The target is a bacterial 4-hydroxybenzoyl-CoA thioesterase from Pseudomonadota, and the binder is a nanobody of 112 residues.

The target sequence: MHVQWVGRVKKLAEVSVSAEVAFHDVDSLGIVWHGHYYKYFELARTALYRSRGFDIQDMHDMGYIFPVIESQCRYVQPLKYGQTFTVSARFKAWDRYIHVAYTITDVKTKQRCAYGYTKQAACLPDATMLLEIPESVIHALQS

The starting nanobody: EVQLVESGGGLVQAGGSLRLSCVASGITVSGRSMAWYRQPPGNERDWVATIYGTEPIYADSVKGRFTVSRDNAKNTLYLQMNSLEPEDTATYYCWDYKAKIWGQGTLVTVSS

The predicted pose of the binder on its target:
């Protein structure tokens, strides 16, 4: 019998990291190229997973891989060279996918610059996609 | 048998400092992913900090005030708590992610 965890994650599963816009991230318009925002999300996601005591390699050791199957970023205010920002990551759900939400915030102004999400499916090493996240993974995330 | 034993809690005035210890047996703390949690009176356990391998990660509420470290020779995980506030009052627990085991907890009371 499954216990499904519908749509909610405890507050303590949110993590933030800080970073500064590098020159090589800026495009010819003088702002961060939109694709680099997914790199920024990943910084926070890695910290979020590690705050639960494991990372992608630990998931692989459990017998699973977790490809991203959907991602979205909405751009509110552009990031510029030298700007310092925080990226927060929090779990939203882990029933069918590991759903992580992100917010990028300017350190000085505290204004939201971007937000978005990723969804990762659980797969066996042969790439067979599972219908839901394995309970062993859910228990590790809930720790 | 894996055991974690927390100590170092007590009564301290706001602005003060304490260092908590978590002595492990049955495991070697070196390189392990371990954490500190706290349970305020009448509330659920809240995550405080994790050390993932050698990398510490902190809850936003304790960043800059708390530091996780370990002494491999003593097989001990530490939580250094500075600039304590009454909101830090809780029973503090040590957790090992692999063994999925808690210690018994150590009470920290911060008076105003």
């Amino acid at each position: 019998m499954h216990v499904q965890w519908v749509g909610r994650v405890k507050k303590l599963a949110e993590v933030s990291v800080s970073a500064e816009v590098a020159f090589h991230d800026v495009d010819s318009l003088g702002i961060v190229w939109h694709g680099h925002y997914y790199k920024y999300f990943e910084l926070a996601r890695t910290a979020l997973y590690r705050s639960r005591g494991f990372d992608i390699q630990d998931m692989h050791d459990m017998g699973y891989i977790f490809p991203v199957i959907e991602s979205q970023c909405r751009y509110v205010q552009p990031l510029k060279y030298g700007q310092t920002f925080t990226v927060s990551a929090r779990f939203k759900a882990w029933d069918r996918y590991i759903h992580v939400a992100y917010t990028i915030t300017d350190v000085k102004t505290k204004q939201r610059c971007a937000y978005g999400y990723t969804k990762q499916a659980a797969c066996l090493p042969d790439a067979t996609m599972l219908l839901e996240i394995p309970e062993s993974v859910i228990h590790a995330l809930q720790s | 048998e894996v055991q974690l034993v927390e100590s170092g809690g007590g009564l301290v005035q706001a602005g003060g400092s304490l260092r908590l210890s978590c002595v492990a047996s049955g495991i070697t703390v070196s390189g392990r992913s371990m954490a500190w949690y706290r349970q305020p009176p009448g509330n659920e356990r809240d995550w405080v900090a994790t050390i993932y391998g050698t990398e510490p990660i902190y809850a936003d509420s304790v960043k800059g005030r708390f530091t996780v470290s370990r002494d491999n020779a003593k097989n001990t995980l530490y939580l250094q708590m500075n600039s304590l506030e009454p909101e830090d009052t809780a029973t503090y627990y040590c957790w090992d992610y692999k063994a999925k085991i808690w210690g018994q907890g150590t009470l920290v009371t911060v008076s105003s």

The site centres on target Arg50, Ser51 and Arg52, at the end of a helix, and runs through the loop from Gly53 to Asp55 and on to Asp58. It is flanked by a strand carrying Val15 and Ser16, and by His139 and Ser143 near the chain's end. Numbering is sequential along each chain and follows no antibody scheme.

All the structures and binding outcomes here are computed, and none has been measured. Each variant is compared with the reference, the best design so far, which at first is the starting nanobody.

What happens when the binder takes Gly31Ser in CDR1 together with Glu55Asp and Pro56Leu in CDR2? The variant is a better predicted binder and becomes the reference. Binder Glu55 forms a salt bridge with target Arg50, and the shorter aspartate keeps it, while positions 31 and 56 make no lasting contact before or after. The pose shifts, so the loops may sit more favorably, but no single swap can take the credit.

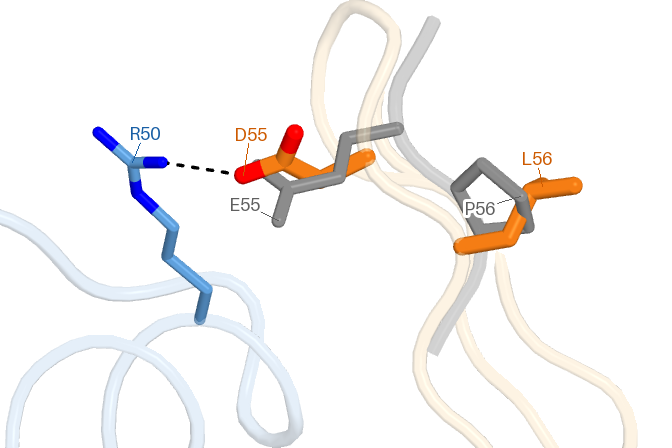
Glu55Asp and Pro56Leu near target Arg50, with old side chains in gray, new ones in orange and target residues in blue. Here and below, any dashes link polar atoms that lie close in one sampled model; the discussion ignores those that don't recur across predictions.

What about Lys100Arg, in the binder's CDR3? This gives a better predicted binder and is carried forward. The lysine rests against target His139, and arginine keeps that contact while adding a hydrogen bond to it. Its flat guanidinium group offers more hydrogen-bond donors, which plausibly helps. Elsewhere, binder Tyr52 now also presses against target Asp58.

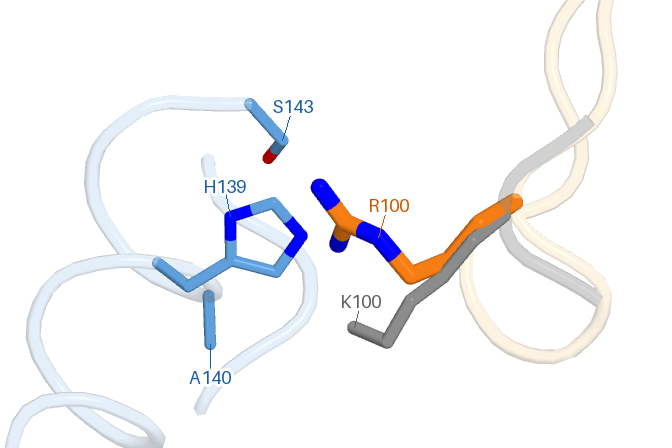
Lys100Arg with target His139, Ala140 and Ser143.

How does Tyr97Ser, also in CDR3, compare? It is about as good a predicted binder as the reference, which stays in place. The tyrosine donates a hydrogen bond to the backbone of target Ser51 and lies against target Arg52 and Gly53, whereas serine only grazes Gly53. Binder Trp47 also loses touch with target Ala13. The contacts do not explain why these losses cost so little.

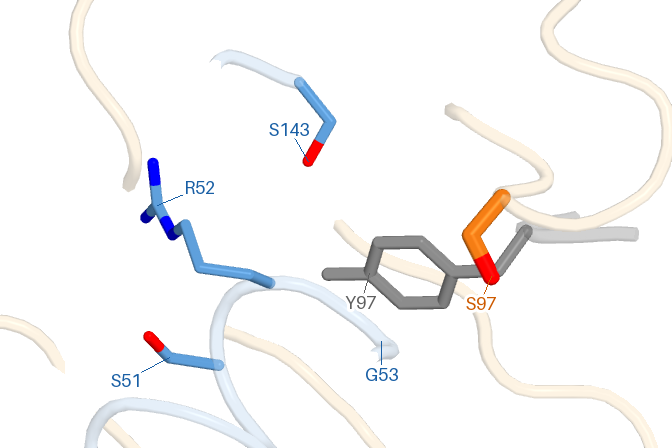
Tyr97Ser with target Ser51, Arg52, Gly53 and Ser143.

Moving to the binder's CDR2, what does Tyr52Asp do? It makes a much poorer predicted binder. The tyrosine lies across target Arg50, Gly53, Asp55 and Asp58 and hydrogen-bonds to Asp58. With aspartate there is no reliable pose, so we can only reason from the old one: the broad ring is gone, and a negative charge would sit near two acidic target residues.

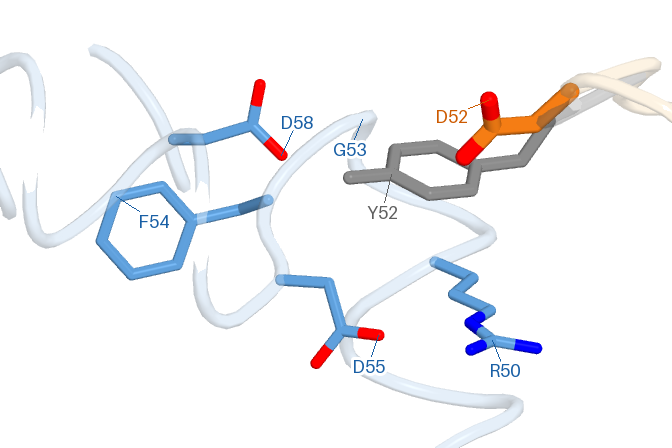
Tyr52Asp overlaid on the reference pose, with target Arg50, Gly53, Phe54, Asp55 and Asp58.

And if the swap is Tyr52Gln? The result is a far poorer predicted binder, whose placement is uncertain. Glutamine is neutral and could in principle donate a hydrogen bond to target Asp58, so charge repulsion cannot be the whole story here. A flexible amide probably cannot cover the target loop as a rigid ring does.

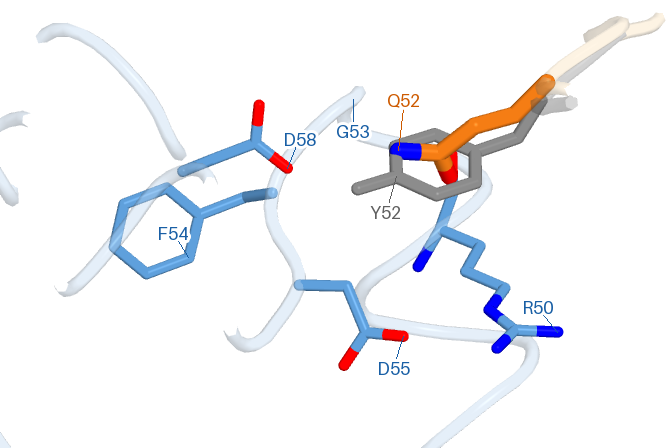
Tyr52Gln overlaid on the reference pose, with target Arg50, Gly53, Phe54, Asp55 and Asp58.

Where does Tyr52Arg leave the binder? It too is a much poorer predicted binder, with no dependable pose. A positive charge might seem suited to target Asp55 and Asp58, but target Arg50 borders the same spot. The tyrosine's fit on this patch of mixed charge seems to matter more than an opportunity for ion pairing.

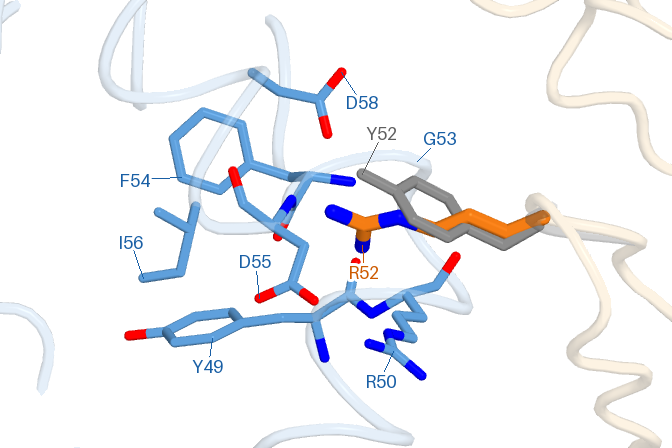
Tyr52Arg overlaid on the reference pose, with target Arg50 and the stretch from Gly53 to Asp58.

What comes of Tyr52Asn? A far poorer predicted binder comes of it, again without a settled position on the target. Asparagine is polar but short, and is unlikely to span the distance from target Gly53 to Asp58 that the tyrosine covers.

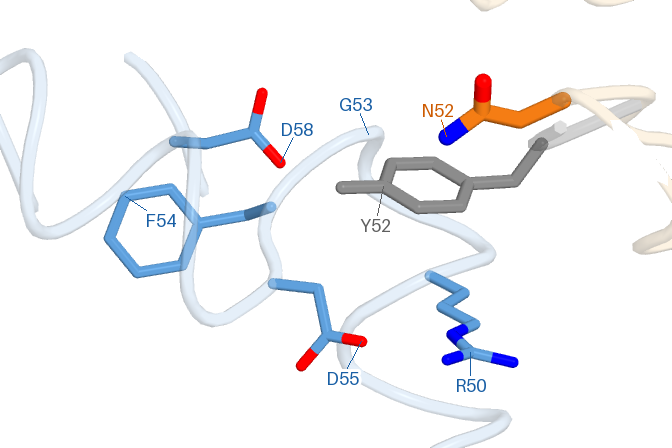
Tyr52Asn overlaid on the reference pose, with target Arg50, Gly53, Phe54, Asp55 and Asp58.

How does the binder fare with Tyr52Glu? It becomes a much poorer predicted binder and cannot be placed reliably. Glutamate reaches further than aspartate and might conceivably pair with target Arg50. However, it lacks the ring and, when charged, cannot replace the tyrosine hydroxyl as a donor to target Asp58.

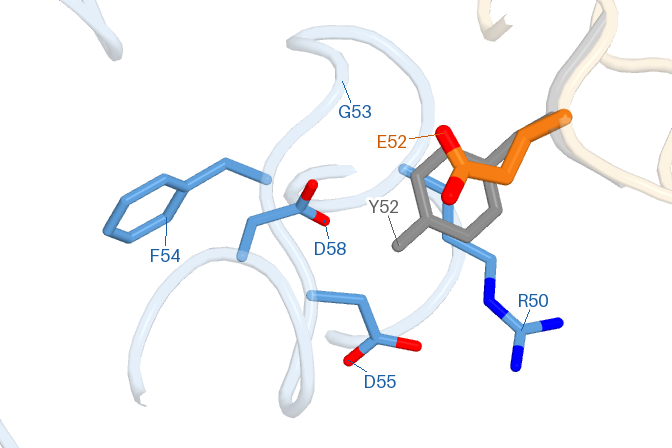
Tyr52Glu overlaid on the reference pose, with target Arg50, Gly53, Phe54, Asp55 and Asp58.

Suppose the binder takes Thr50Asp and Tyr52Ser in CDR2, along with Tyr97Trp in CDR3? This variant is a far poorer predicted binder, and its pose is unresolved. In the reference, binder Thr50 and Tyr97 both hydrogen-bond to the backbone of target Ser51, and binder Tyr52 covers the adjoining loop. Losing Tyr52 could be enough, judging by the single swaps, but the three effects cannot be separated.

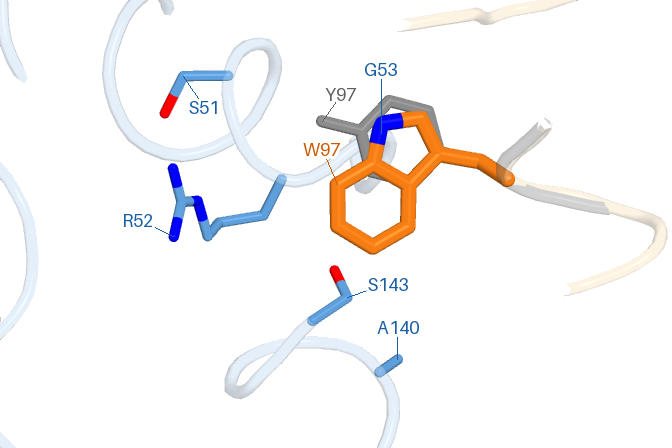
Tyr97Trp, from the three-swap variant overlaid on the reference pose, with target Ser51, Arg52, Gly53, Ala140 and Ser143.

What is the effect of Ile57Thr in the binder's CDR2? It yields a much poorer predicted binder with no trustworthy pose. Isoleucine nestles against target Arg50 and Ser51. Threonine has the same branching near the backbone but is shorter and more polar, which suggests that this spot needs hydrocarbon bulk. Even a charged residue like arginine has a nonpolar stem for such a side chain to lean on.

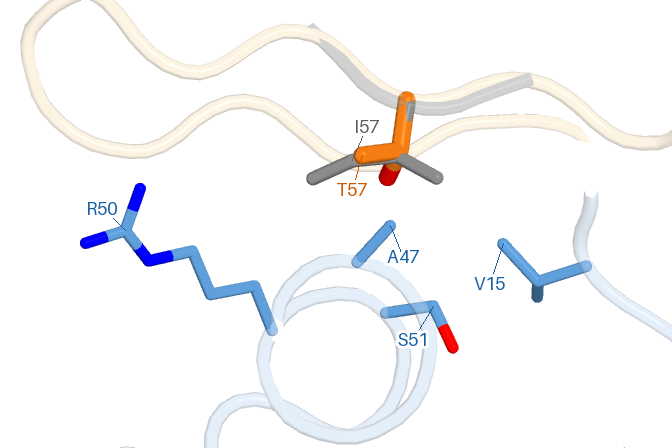
Ile57Thr overlaid on the reference pose, with target Val15, Ala47, Arg50 and Ser51.

Now take the opposite exchange at another CDR2 position: what does Thr50Ile do? The variant is a far poorer predicted binder, and its position is in doubt. Binder Thr50 sits against target Ser51 and hydrogen-bonds to its backbone. Isoleucine has no hydroxyl and takes more room, so it may both crowd the helix end and leave a backbone group without a partner.

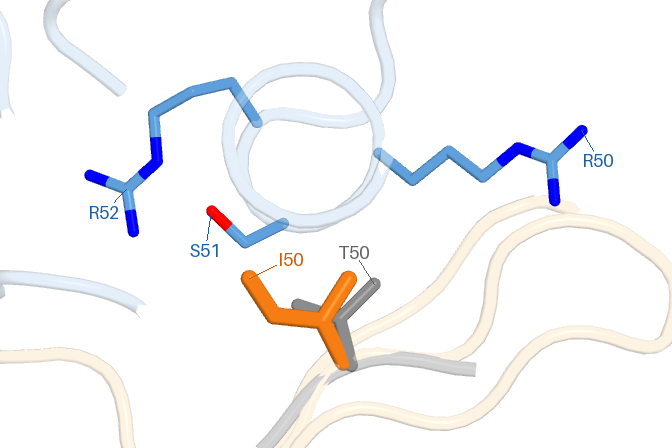
Thr50Ile overlaid on the reference pose, with target Arg50, Ser51 and Arg52.

What do we get from Tyr52Ala in the binder? We get a much poorer predicted binder that finds no clear pose. Alanine adds neither charge nor bulk, and simply removes the ring and hydroxyl that meet target Arg50, Gly53, Asp55 and Asp58. That points to the tyrosine's own contribution as the thing missing from the other variants at this position.

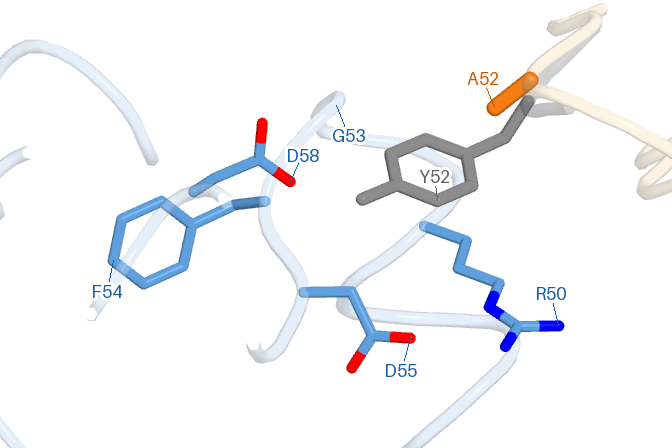
Tyr52Ala overlaid on the reference pose, with target Arg50, Gly53, Phe54, Asp55 and Asp58.

How about Thr50Tyr in the binder? It is a far poorer predicted binder than the reference, with an undetermined pose. Tyrosine has a hydroxyl, but carries it at the far end of a large ring, probably well beyond the point where threonine meets the backbone of target Ser51. Together with the isoleucine result, this suggests a tight space that suits a small donor.

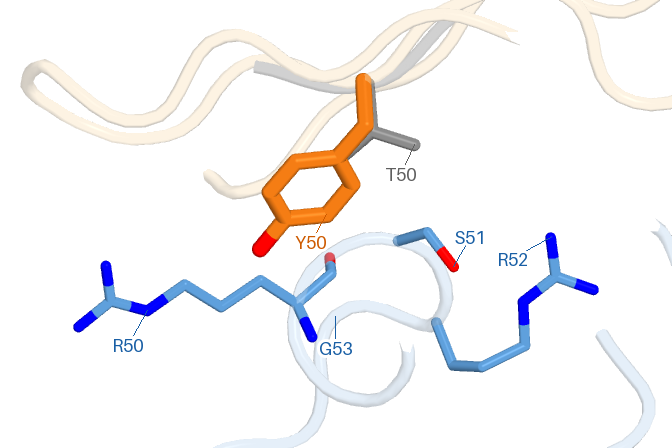
Thr50Tyr overlaid on the reference pose, with target Arg50, Ser51, Arg52 and Gly53.

What follows from Tyr52Leu in the binder? Leucine makes a much poorer predicted binder, and no convincing pose emerges. It supplies nonpolar bulk, but it is not flat and cannot hydrogen-bond to target Asp58. Hydrophobicity alone apparently does not reproduce what the tyrosine does.

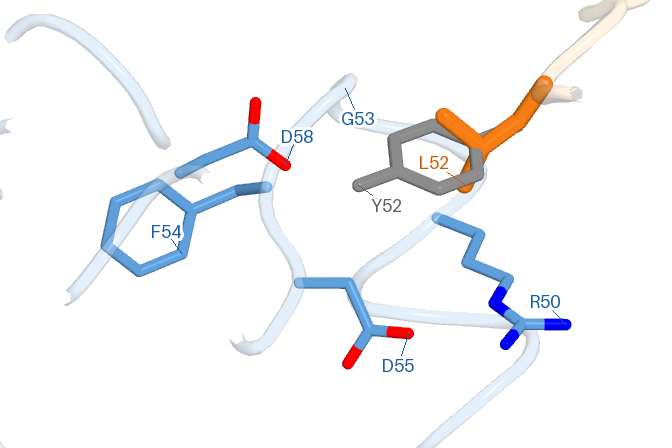
Tyr52Leu overlaid on the reference pose, with target Arg50, Gly53, Phe54, Asp55 and Asp58.

What happens with Asp55Asn in the binder's CDR2? The variant is a far poorer predicted binder. The aspartate rests against target Arg50 and forms a salt bridge with it. Asparagine is nearly the same shape but uncharged, and the nanobody adopts a different pose in which this residue only brushes target Gly53. Losing the ion pair may contribute, though the whole interface has moved as well.

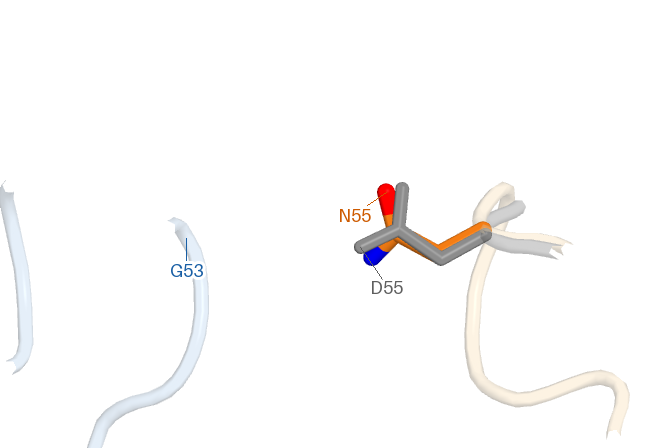
Asp55Asn with target Gly53, the earlier binder overlaid on the variant's pose.

And what if the binder combines Asp55Gly with Trp95Phe and Tyr97Phe in CDR3? It is neither a clearly better nor a clearly poorer predicted binder, so the reference stands. Glycine gives up the salt bridge to target Arg50 and makes no lasting contact. Binder Phe95 touches target Ser143 as the tryptophan does, and Phe97 stays against target Arg52 and Gly53 without the hydrogen bond to Ser51. Binder Tyr52 also loses its close packing with target Asp58.

The salt bridge is therefore not indispensable in every setting. Glycine may let the loop adapt in a way asparagine does not, or the other swaps may offset a loss.

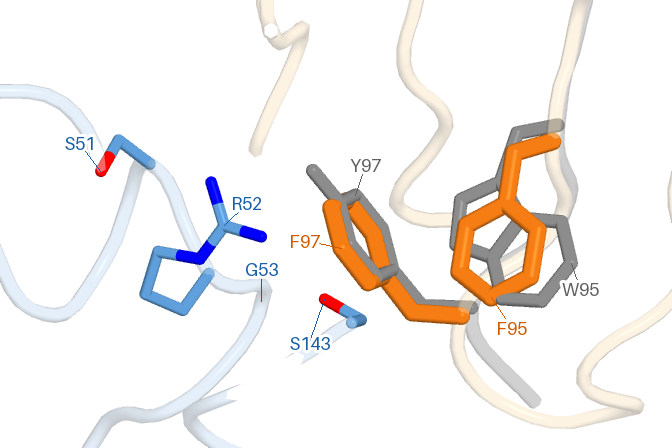
Tyr97Phe and Trp95Phe with target Ser51, Arg52, Gly53 and Ser143.

What does Tyr97Phe do by itself? It gives a better predicted binder and becomes the reference. The hydrogen bond to the backbone of target Ser51 disappears, while the ring stays against target Arg52 and Gly53 and now also meets Ser143. Since serine here changes little, the tyrosine's hydroxyl may cost about as much to accommodate as its ring contributes, leaving the plain ring to fit more comfortably. This gain could also have masked a loss in the preceding variant.

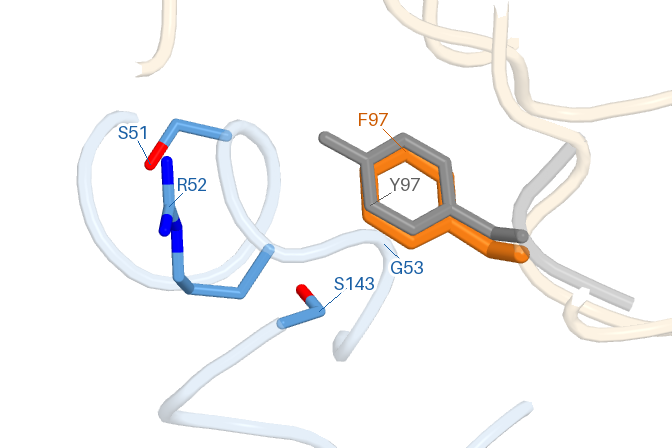
Tyr97Phe with target Ser51, Arg52, Gly53 and Ser143.

That variant is the best design overall. It carries Gly31Ser, Glu55Asp, Pro56Leu, Tyr97Phe and Lys100Arg, and is a far better predicted binder than the starting nanobody, with a confidently modelled interface.

Its sequence: EVQLVESGGGLVQAGGSLRLSCVASGITVSSRSMAWYRQPPGNERDWVATIYGTDLIYADSVKGRFTVSRDNAKNTLYLQMNSLEPEDTATYYCWDFKARIWGQGTLVTVSS

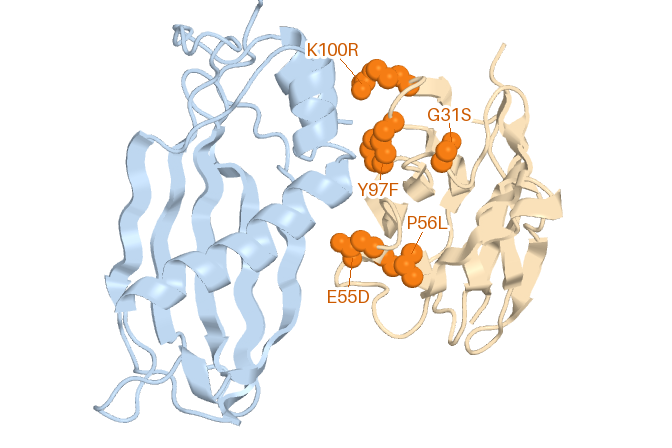
The whole final complex, with the target in pale blue, the binder in pale orange and side chains that differ from the start as orange spheres.

So what does this target want from a binder? Above all, the predictions favor a close CDR2 fit around the helix end and the loop after it. That means tyrosine at binder position 52, covering the loop and hydrogen-bonding to target Asp58; a small donor, threonine, at 50 for the backbone of target Ser51; and nonpolar isoleucine at 57 against target Val15, Arg50 and Ser51. Aspartate at binder position 55 pairs with target Arg50, although glycine is tolerated alongside other swaps.

In CDR3, they favor phenylalanine at 97 against target Arg52, Gly53 and Ser143, and arginine at 100 for hydrogen bonds to target His139. The framework adds contacts that no swap tests: binder Tyr37 with target Ser143, binder Trp47 with target Val15, Ser51 and Arg52, and binder Asp60 and Lys63 with target Ser16.

The predictions argue against larger side chains at binder position 50, a smaller polar one at 57, asparagine at 55, and any of the tested charged, amide or aliphatic replacements for Tyr52. Other aromatic rings at that position remain untried.